User: The target is the UPF0125 protein CODIS_20720 from Pseudomonadota.

Target sequence: MNIGVAYADRFKQVWLKLEVPDGSTVLEAIEHSGMLEQFPEIDLDKQKVGIFGKVTKLDATVEEDARIEIYREITADPELVERRDE

Starting minibinder: SRRRRREEYRRASRRLVQAAIDGDAEGFRRVLRDYFGLDESDPPYAAQIFRFIVSDYLESGSPAARRRALEFYRDRFRGFPEAREFAESRLAEQ

Every structure here, and every gain, loss or lack of change in binding, is computed rather than measured.

In the first trial, does the binder swap Y45E leave predicted affinity intact?

Model: Yes, predicted affinity is about the same. In binder helix 3, Y45 rests against target K48 and Y71. E45 gives up Y71 but forms a salt bridge with K48, so the charge pair may offset the lost packing. The starting design remains the baseline.

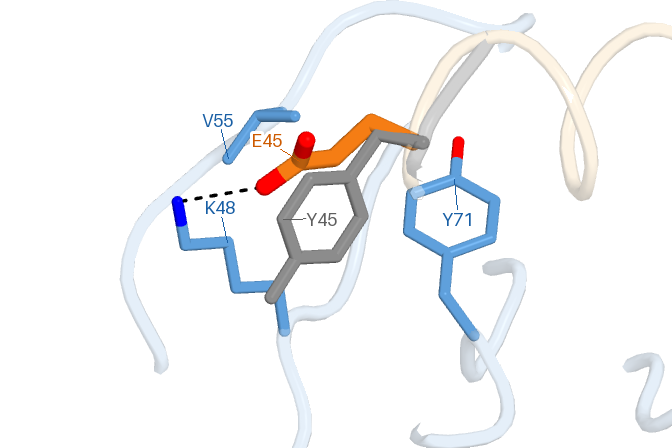
Y45E beside target K48, V55 and Y71, with the old side chain gray, the new one orange and target residues blue. Throughout, dashed lines are the polar contacts of just the one model drawn; the text follows the consensus of the predictions, so the two can differ.

User: How does E82K affect the computed favourability of binding?

Model: Computed favourability goes down. E82, in binder helix 5, forms salt bridges with target R10 and R72 and touches I74. Lysine loses both bridges and the I74 contact, and its positive charge probably repels the nearby R72.

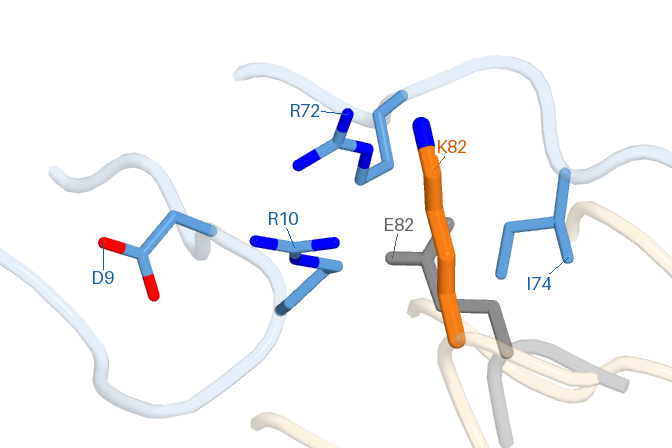
E82K with target D9, R10, R72 and I74.

User: Could D42T boost predicted affinity?

Model: No, binding is expected to stay level, so the baseline stands. Binder loop residue D42 only grazes target K48, and threonine makes no lasting contact, which suggests that little depends on this side chain here.

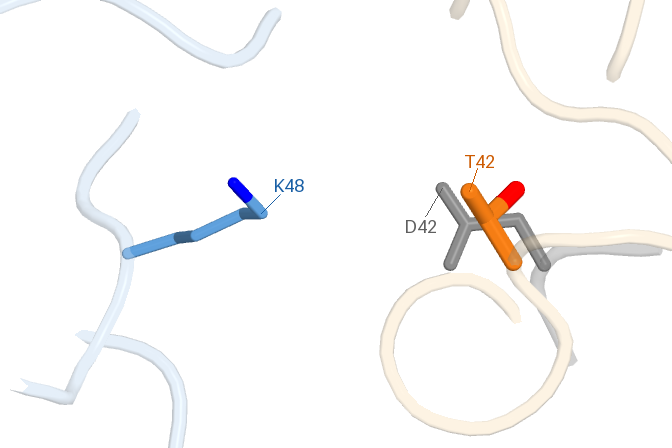
D42T near target K48.

User: Do Y9K and E82D together strengthen the binder's modelled hold?

Model: No, modelled binding gets far weaker. Y9, in binder helix 1, lies against target F52 and hydrogen-bonds to R67, while binder E82 pairs with target R10 and R72. Lysine removes the ring and aspartate shortens the acid's reach, so either could hurt. The variant cannot be placed reliably on the target, leaving its contacts unknown.

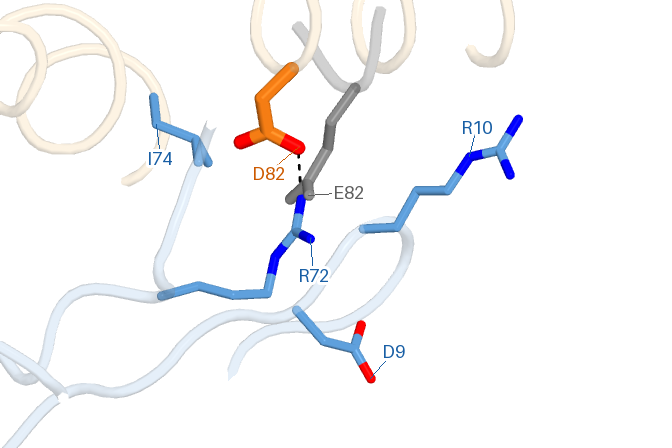
E82D with target D9, R10, R72 and I74.

User: Is Y45L tolerated without loss of predicted affinity?

Model: Yes, and predicted affinity even improves. Where tyrosine touches target K48 and Y71, leucine keeps just Y71. A compact hydrophobic side chain may fit that ring better, though no new contact accounts for the gain. Y45L joins the baseline.

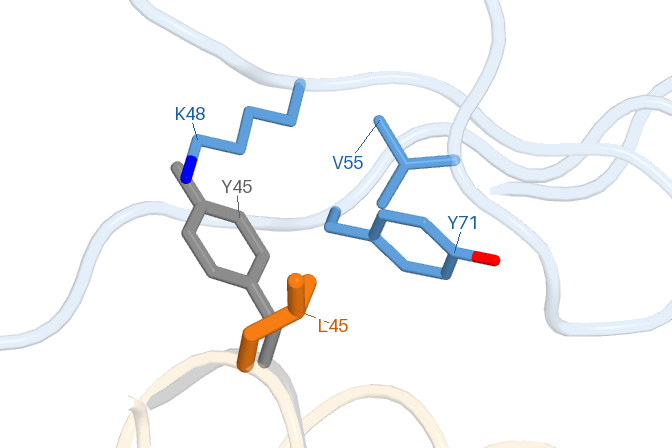
Y45L beside target K48, V55 and Y71.

User: How would F80N change the interaction with the target?

Model: It is predicted to weaken it. From a binder loop, F80 lies across target I74, T75 and A76. The smaller, polar asparagine holds none of them, and binder E82 also stops packing against target R10. This stretch of target loop seems to need a broad nonpolar partner.

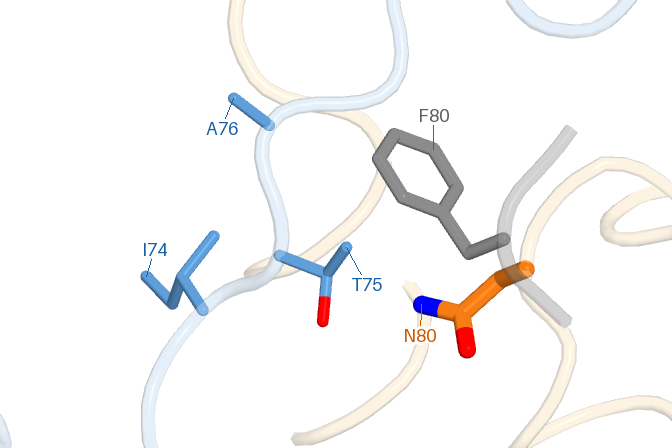
F80N with target I74, T75 and A76.

User: Does R5G leave predicted affinity intact?

Model: Predicted affinity actually increases. R5, in binder helix 1, forms a salt bridge with target E63, whereas glycine only brushes target F52. Binder R3 gains contact with target D65, binder R2 leaves target E64, and binder R51 loses its hydrogen bond to the backbone of target R10. The start of the helix may settle differently, but the contacts offer no clear explanation. R5G enters the baseline.

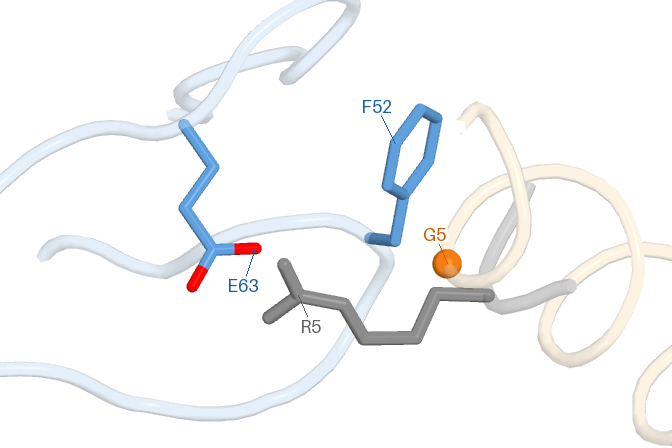
R5G near target F52 and E63.

User: What does F36Y do to the computed favourability of binding?

Model: It goes down in the prediction, so the baseline keeps F36. Either ring, projecting from binder helix 2, sits against target G53. The added hydroxyl may be awkward to accommodate, but the unchanged contacts leave the cause open.

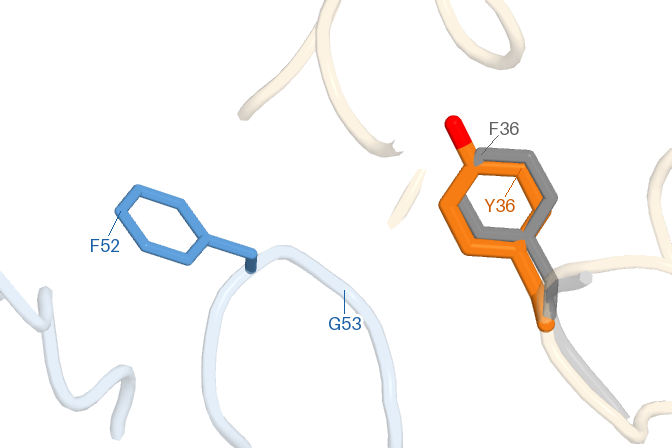
F36Y beside target F52 and G53.

User: Could F80W with E82M boost predicted affinity?

Model: No, the pair is expected to reduce binding sharply. Tryptophan only skims target I74, where phenylalanine covers I74 through A76. Methionine touches target R72 but loses the glutamate's salt bridge to it, along with packing against R10 and I74. Both shape and charge matching appear to suffer, and their shares cannot be separated.

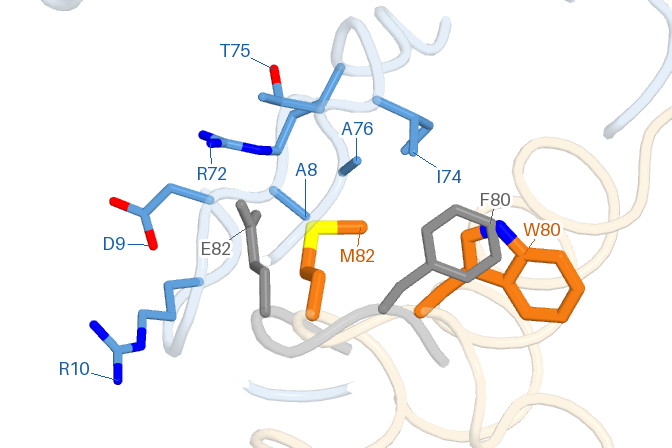
F80W and E82M with target R10, R72, I74, T75 and A76.

User: Do F36Y and P43S together strengthen the modelled hold?

Model: Yes, they strengthen modelled binding, and both enter the baseline. Y36 still meets target G53, and neither proline nor serine at binder loop position 43 has a stable target contact. Elsewhere, binder E8 gains a salt bridge with target K54 and binder R2 returns to target E64, while binder R3, D42 and E82 lose contacts with target D65, K48 and I74, respectively. Since F36Y alone hurts the same baseline, P43S appears to make the difference, perhaps by relaxing the loop. Whether it would help without Y36 is unknown.

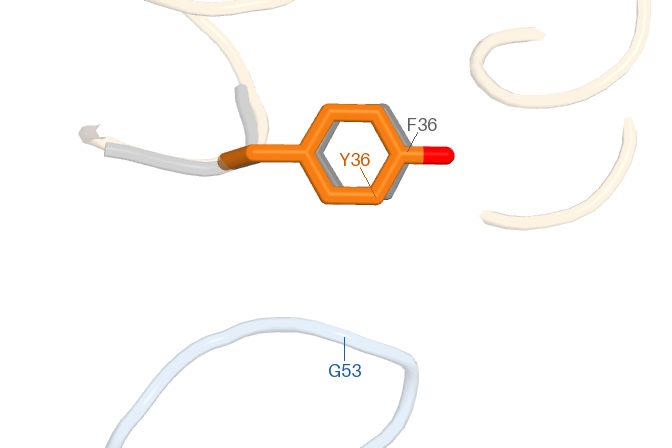
F36Y beside target G53.

User: Is L45E tolerated without loss of predicted affinity?

Model: No, a great deal of predicted affinity is lost. In this baseline, L45 nestles among target K48, V55 and Y71. Glutamate pairs with K48 but abandons the other two. It roughly matches tyrosine in the starting design, yet its salt bridge seems a poor substitute for leucine's hydrophobic fit.

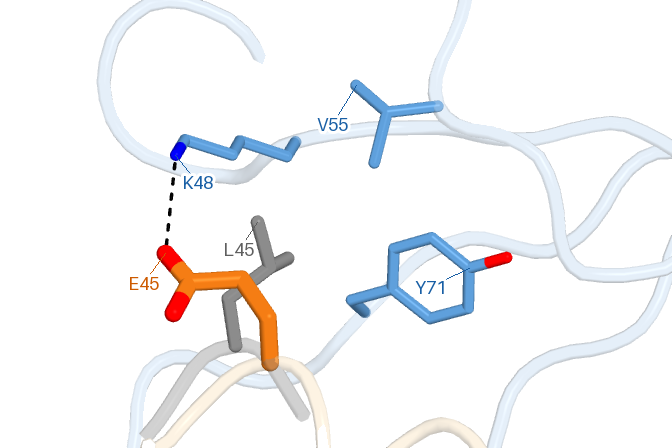
L45E with target K48, V55 and Y71.

User: How would the binder swaps F52N and F86K change the interaction?

Model: They are predicted to weaken it greatly. Binder F52, in helix 3, covers target A6, Y7, A8, Q13, E69 and Y71, and asparagine barely reaches the last three. In helix 5, K86 retains only a trace of F86's contact with target F11. Losing aromatic packing is the likely cause, though neither swap is isolated.

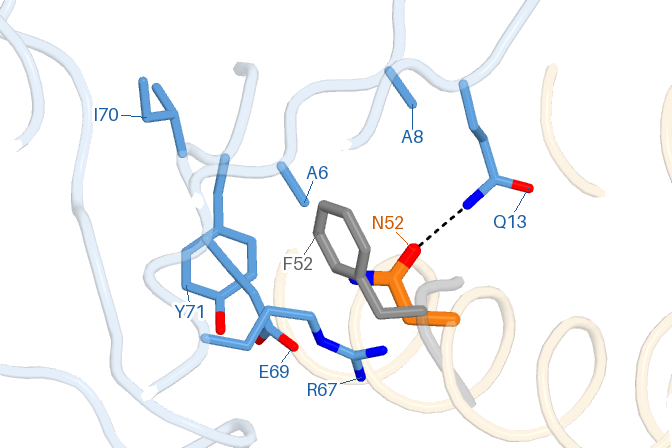
Binder F52N with target A6, A8, Q13, E69 and Y71.

User: Does E8L leave predicted affinity intact?

Model: No, predicted affinity drops steeply. E8, in binder helix 1, forms the salt bridge with target K54, and leucine finds no lasting partner. Binder E82 regains target I74, apparently without making up the loss. This suggests that the charge pair matters considerably.

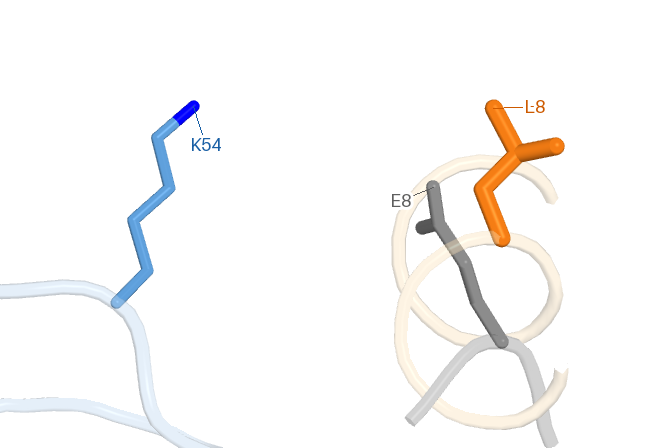
E8L near target K54.

User: How is the computed favourability of binding affected by Y36G?

Model: Computed favourability falls. Glycine loses the ring's contact with target G53, although other binder residues pick up contacts. Because G53 has no side chain, a ring can lie close to its backbone, which may explain the preference. Glycine could also destabilize binder helix 2.

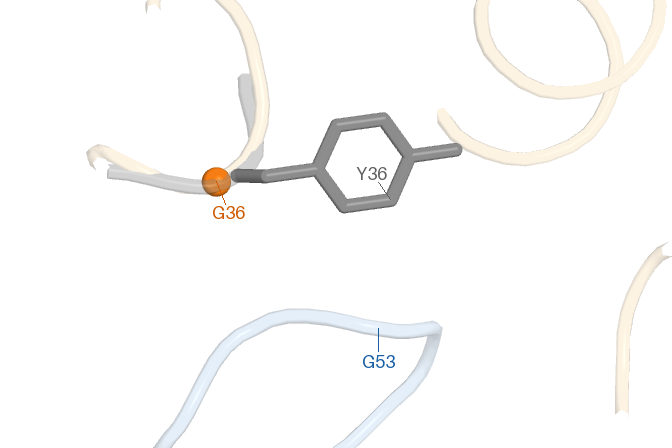
Y36G beside target G53.

User: Could S55Q boost predicted affinity?

Model: No, predicted binding stays about level, and the baseline keeps serine. S55, in binder helix 3, hydrogen-bonds to target Q13, while the longer glutamine leans against that residue instead. The trade appears roughly even.

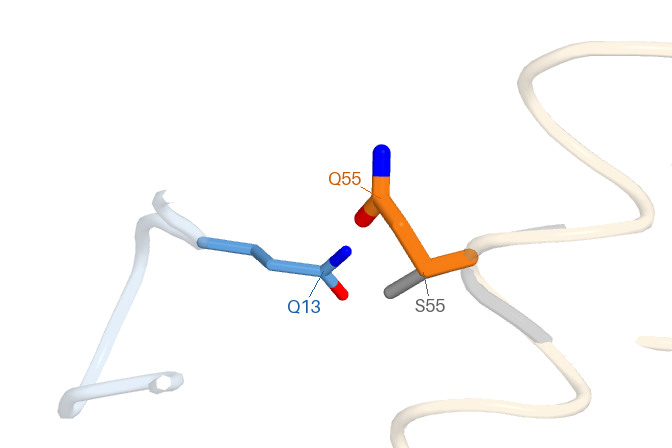
S55Q with target Q13.

User: Does D56R strengthen the binder's modelled hold?

Model: No, modelled binding becomes much weaker. D56, also in binder helix 3, forms a salt bridge with target R67. Arginine reaches target W15 and R67, but sets one positive charge beside another. The lost attraction and new repulsion probably outweigh the added packing.

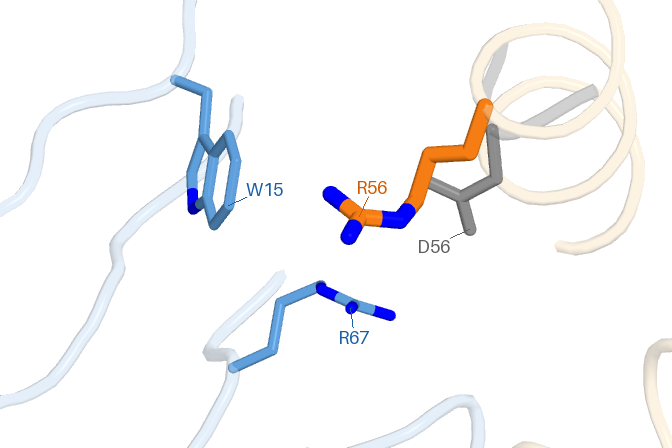
D56R beside target W15 and R67.

User: Is I49V tolerated without loss of predicted affinity?

Model: No, predicted affinity falls. From binder helix 3, both side chains touch target G53 and Y71, so the partners alone don't explain it. Valine is one carbon smaller and may fill the space less snugly.

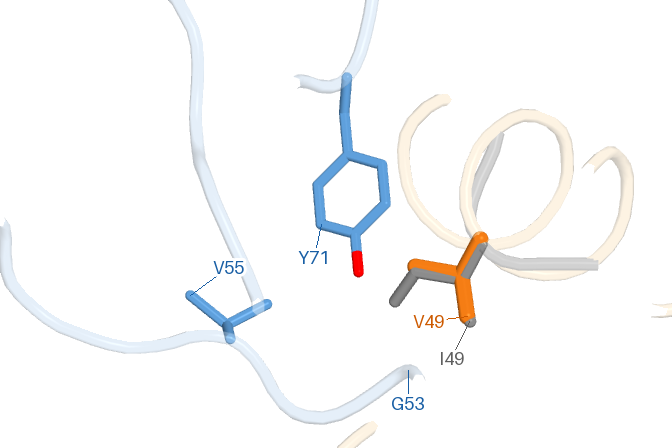
I49V with target G53, V55 and Y71.

User: How would L45I with F80N change the interaction?

Model: The pair is expected to weaken it severely. Isoleucine keeps target K48 and Y71 but misses V55, and asparagine again lets go of target I74, T75 and A76. Hydrogen bonds from binder S55, G79 and R90 to the target also disappear. F80N hurts an earlier baseline by itself, so it probably contributes, while the share of L45I is uncertain.

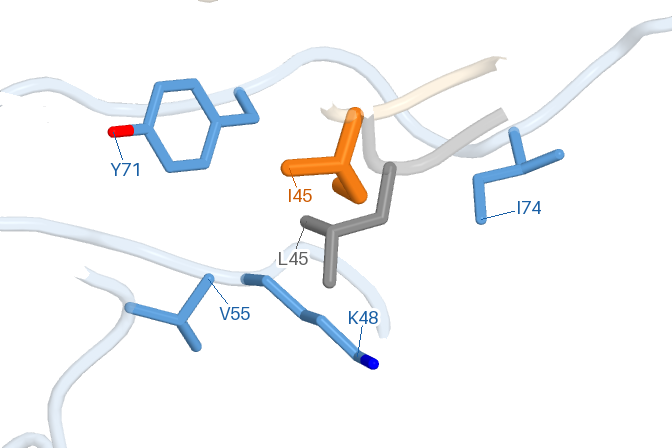
L45I with target K48, V55, Y71 and I74.

User: Does the binder swap F52L leave predicted affinity intact?

Model: No, predicted affinity drops. Leucine retains target Q13, E69 and Y71 but loses A6, Y7 and A8. Hydrophobicity alone seems insufficient here, since the broad phenylalanine ring spans target strands that leucine only partly covers.

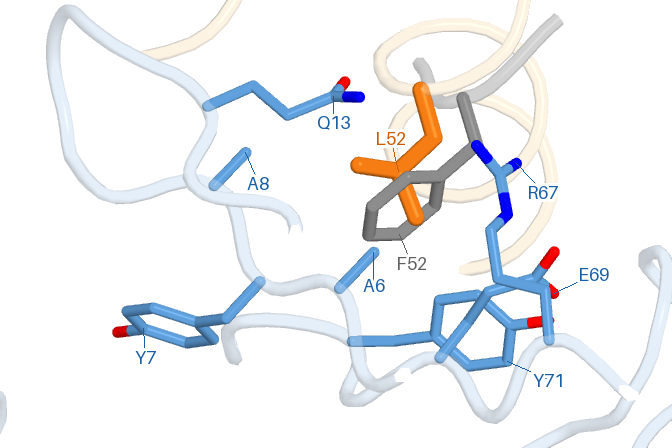
Binder F52L with target A6, Y7, A8, Q13, E69 and Y71.

User: Which design comes out best overall?

Model: The one carrying R5G, F36Y, P43S and Y45L. It is predicted to bind far better than the starting design, and its interface is modelled with confidence.

Final sequence: SRRRGREEYRRASRRLVQAAIDGDAEGFRRVLRDYYGLDESDSPLAAQIFRFIVSDYLESGSPAARRRALEFYRDRFRGFPEAREFAESRLAEQ

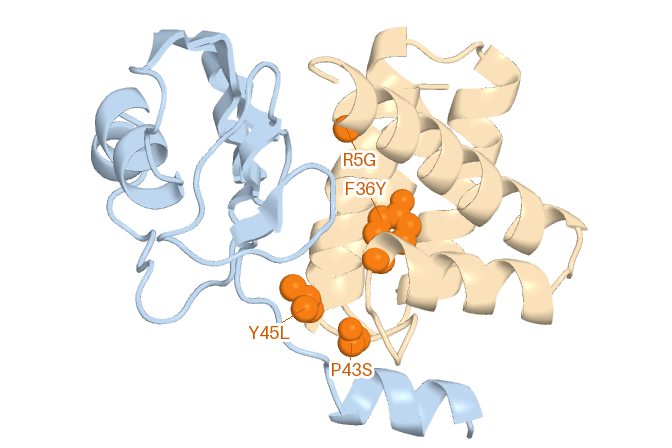
The final complex, with the target pale blue, the binder pale orange and side chains that differ from the start as orange spheres.

User: What does this target want from a binder?

Model: The predictions favor well-fitted nonpolar side chains along binder helix 3: leucine at 45 against target K48, V55 and Y71, isoleucine at 49 against target G53 and Y71, and phenylalanine at 52 across the target's strands. They also favor binder F80 on the target's I74 to A76 loop and a ring at binder 36 over target G53.

Around that packing, they favor acids facing the target's positive residues, with binder E8, D56 and E82 meeting target K54, R67 and R72, respectively. Glycine at binder 5 and the pairing of Y36 with S43 also help in the models, for less clear reasons, while binder positions 42 and 55 tolerate the swaps tried.

The predictions argue against placing positive charges opposite the target's arginines, removing the acid at binder 8, shrinking the side chains at binder 36, 49, 52 or 80, or trading L45's hydrophobic fit for a salt bridge.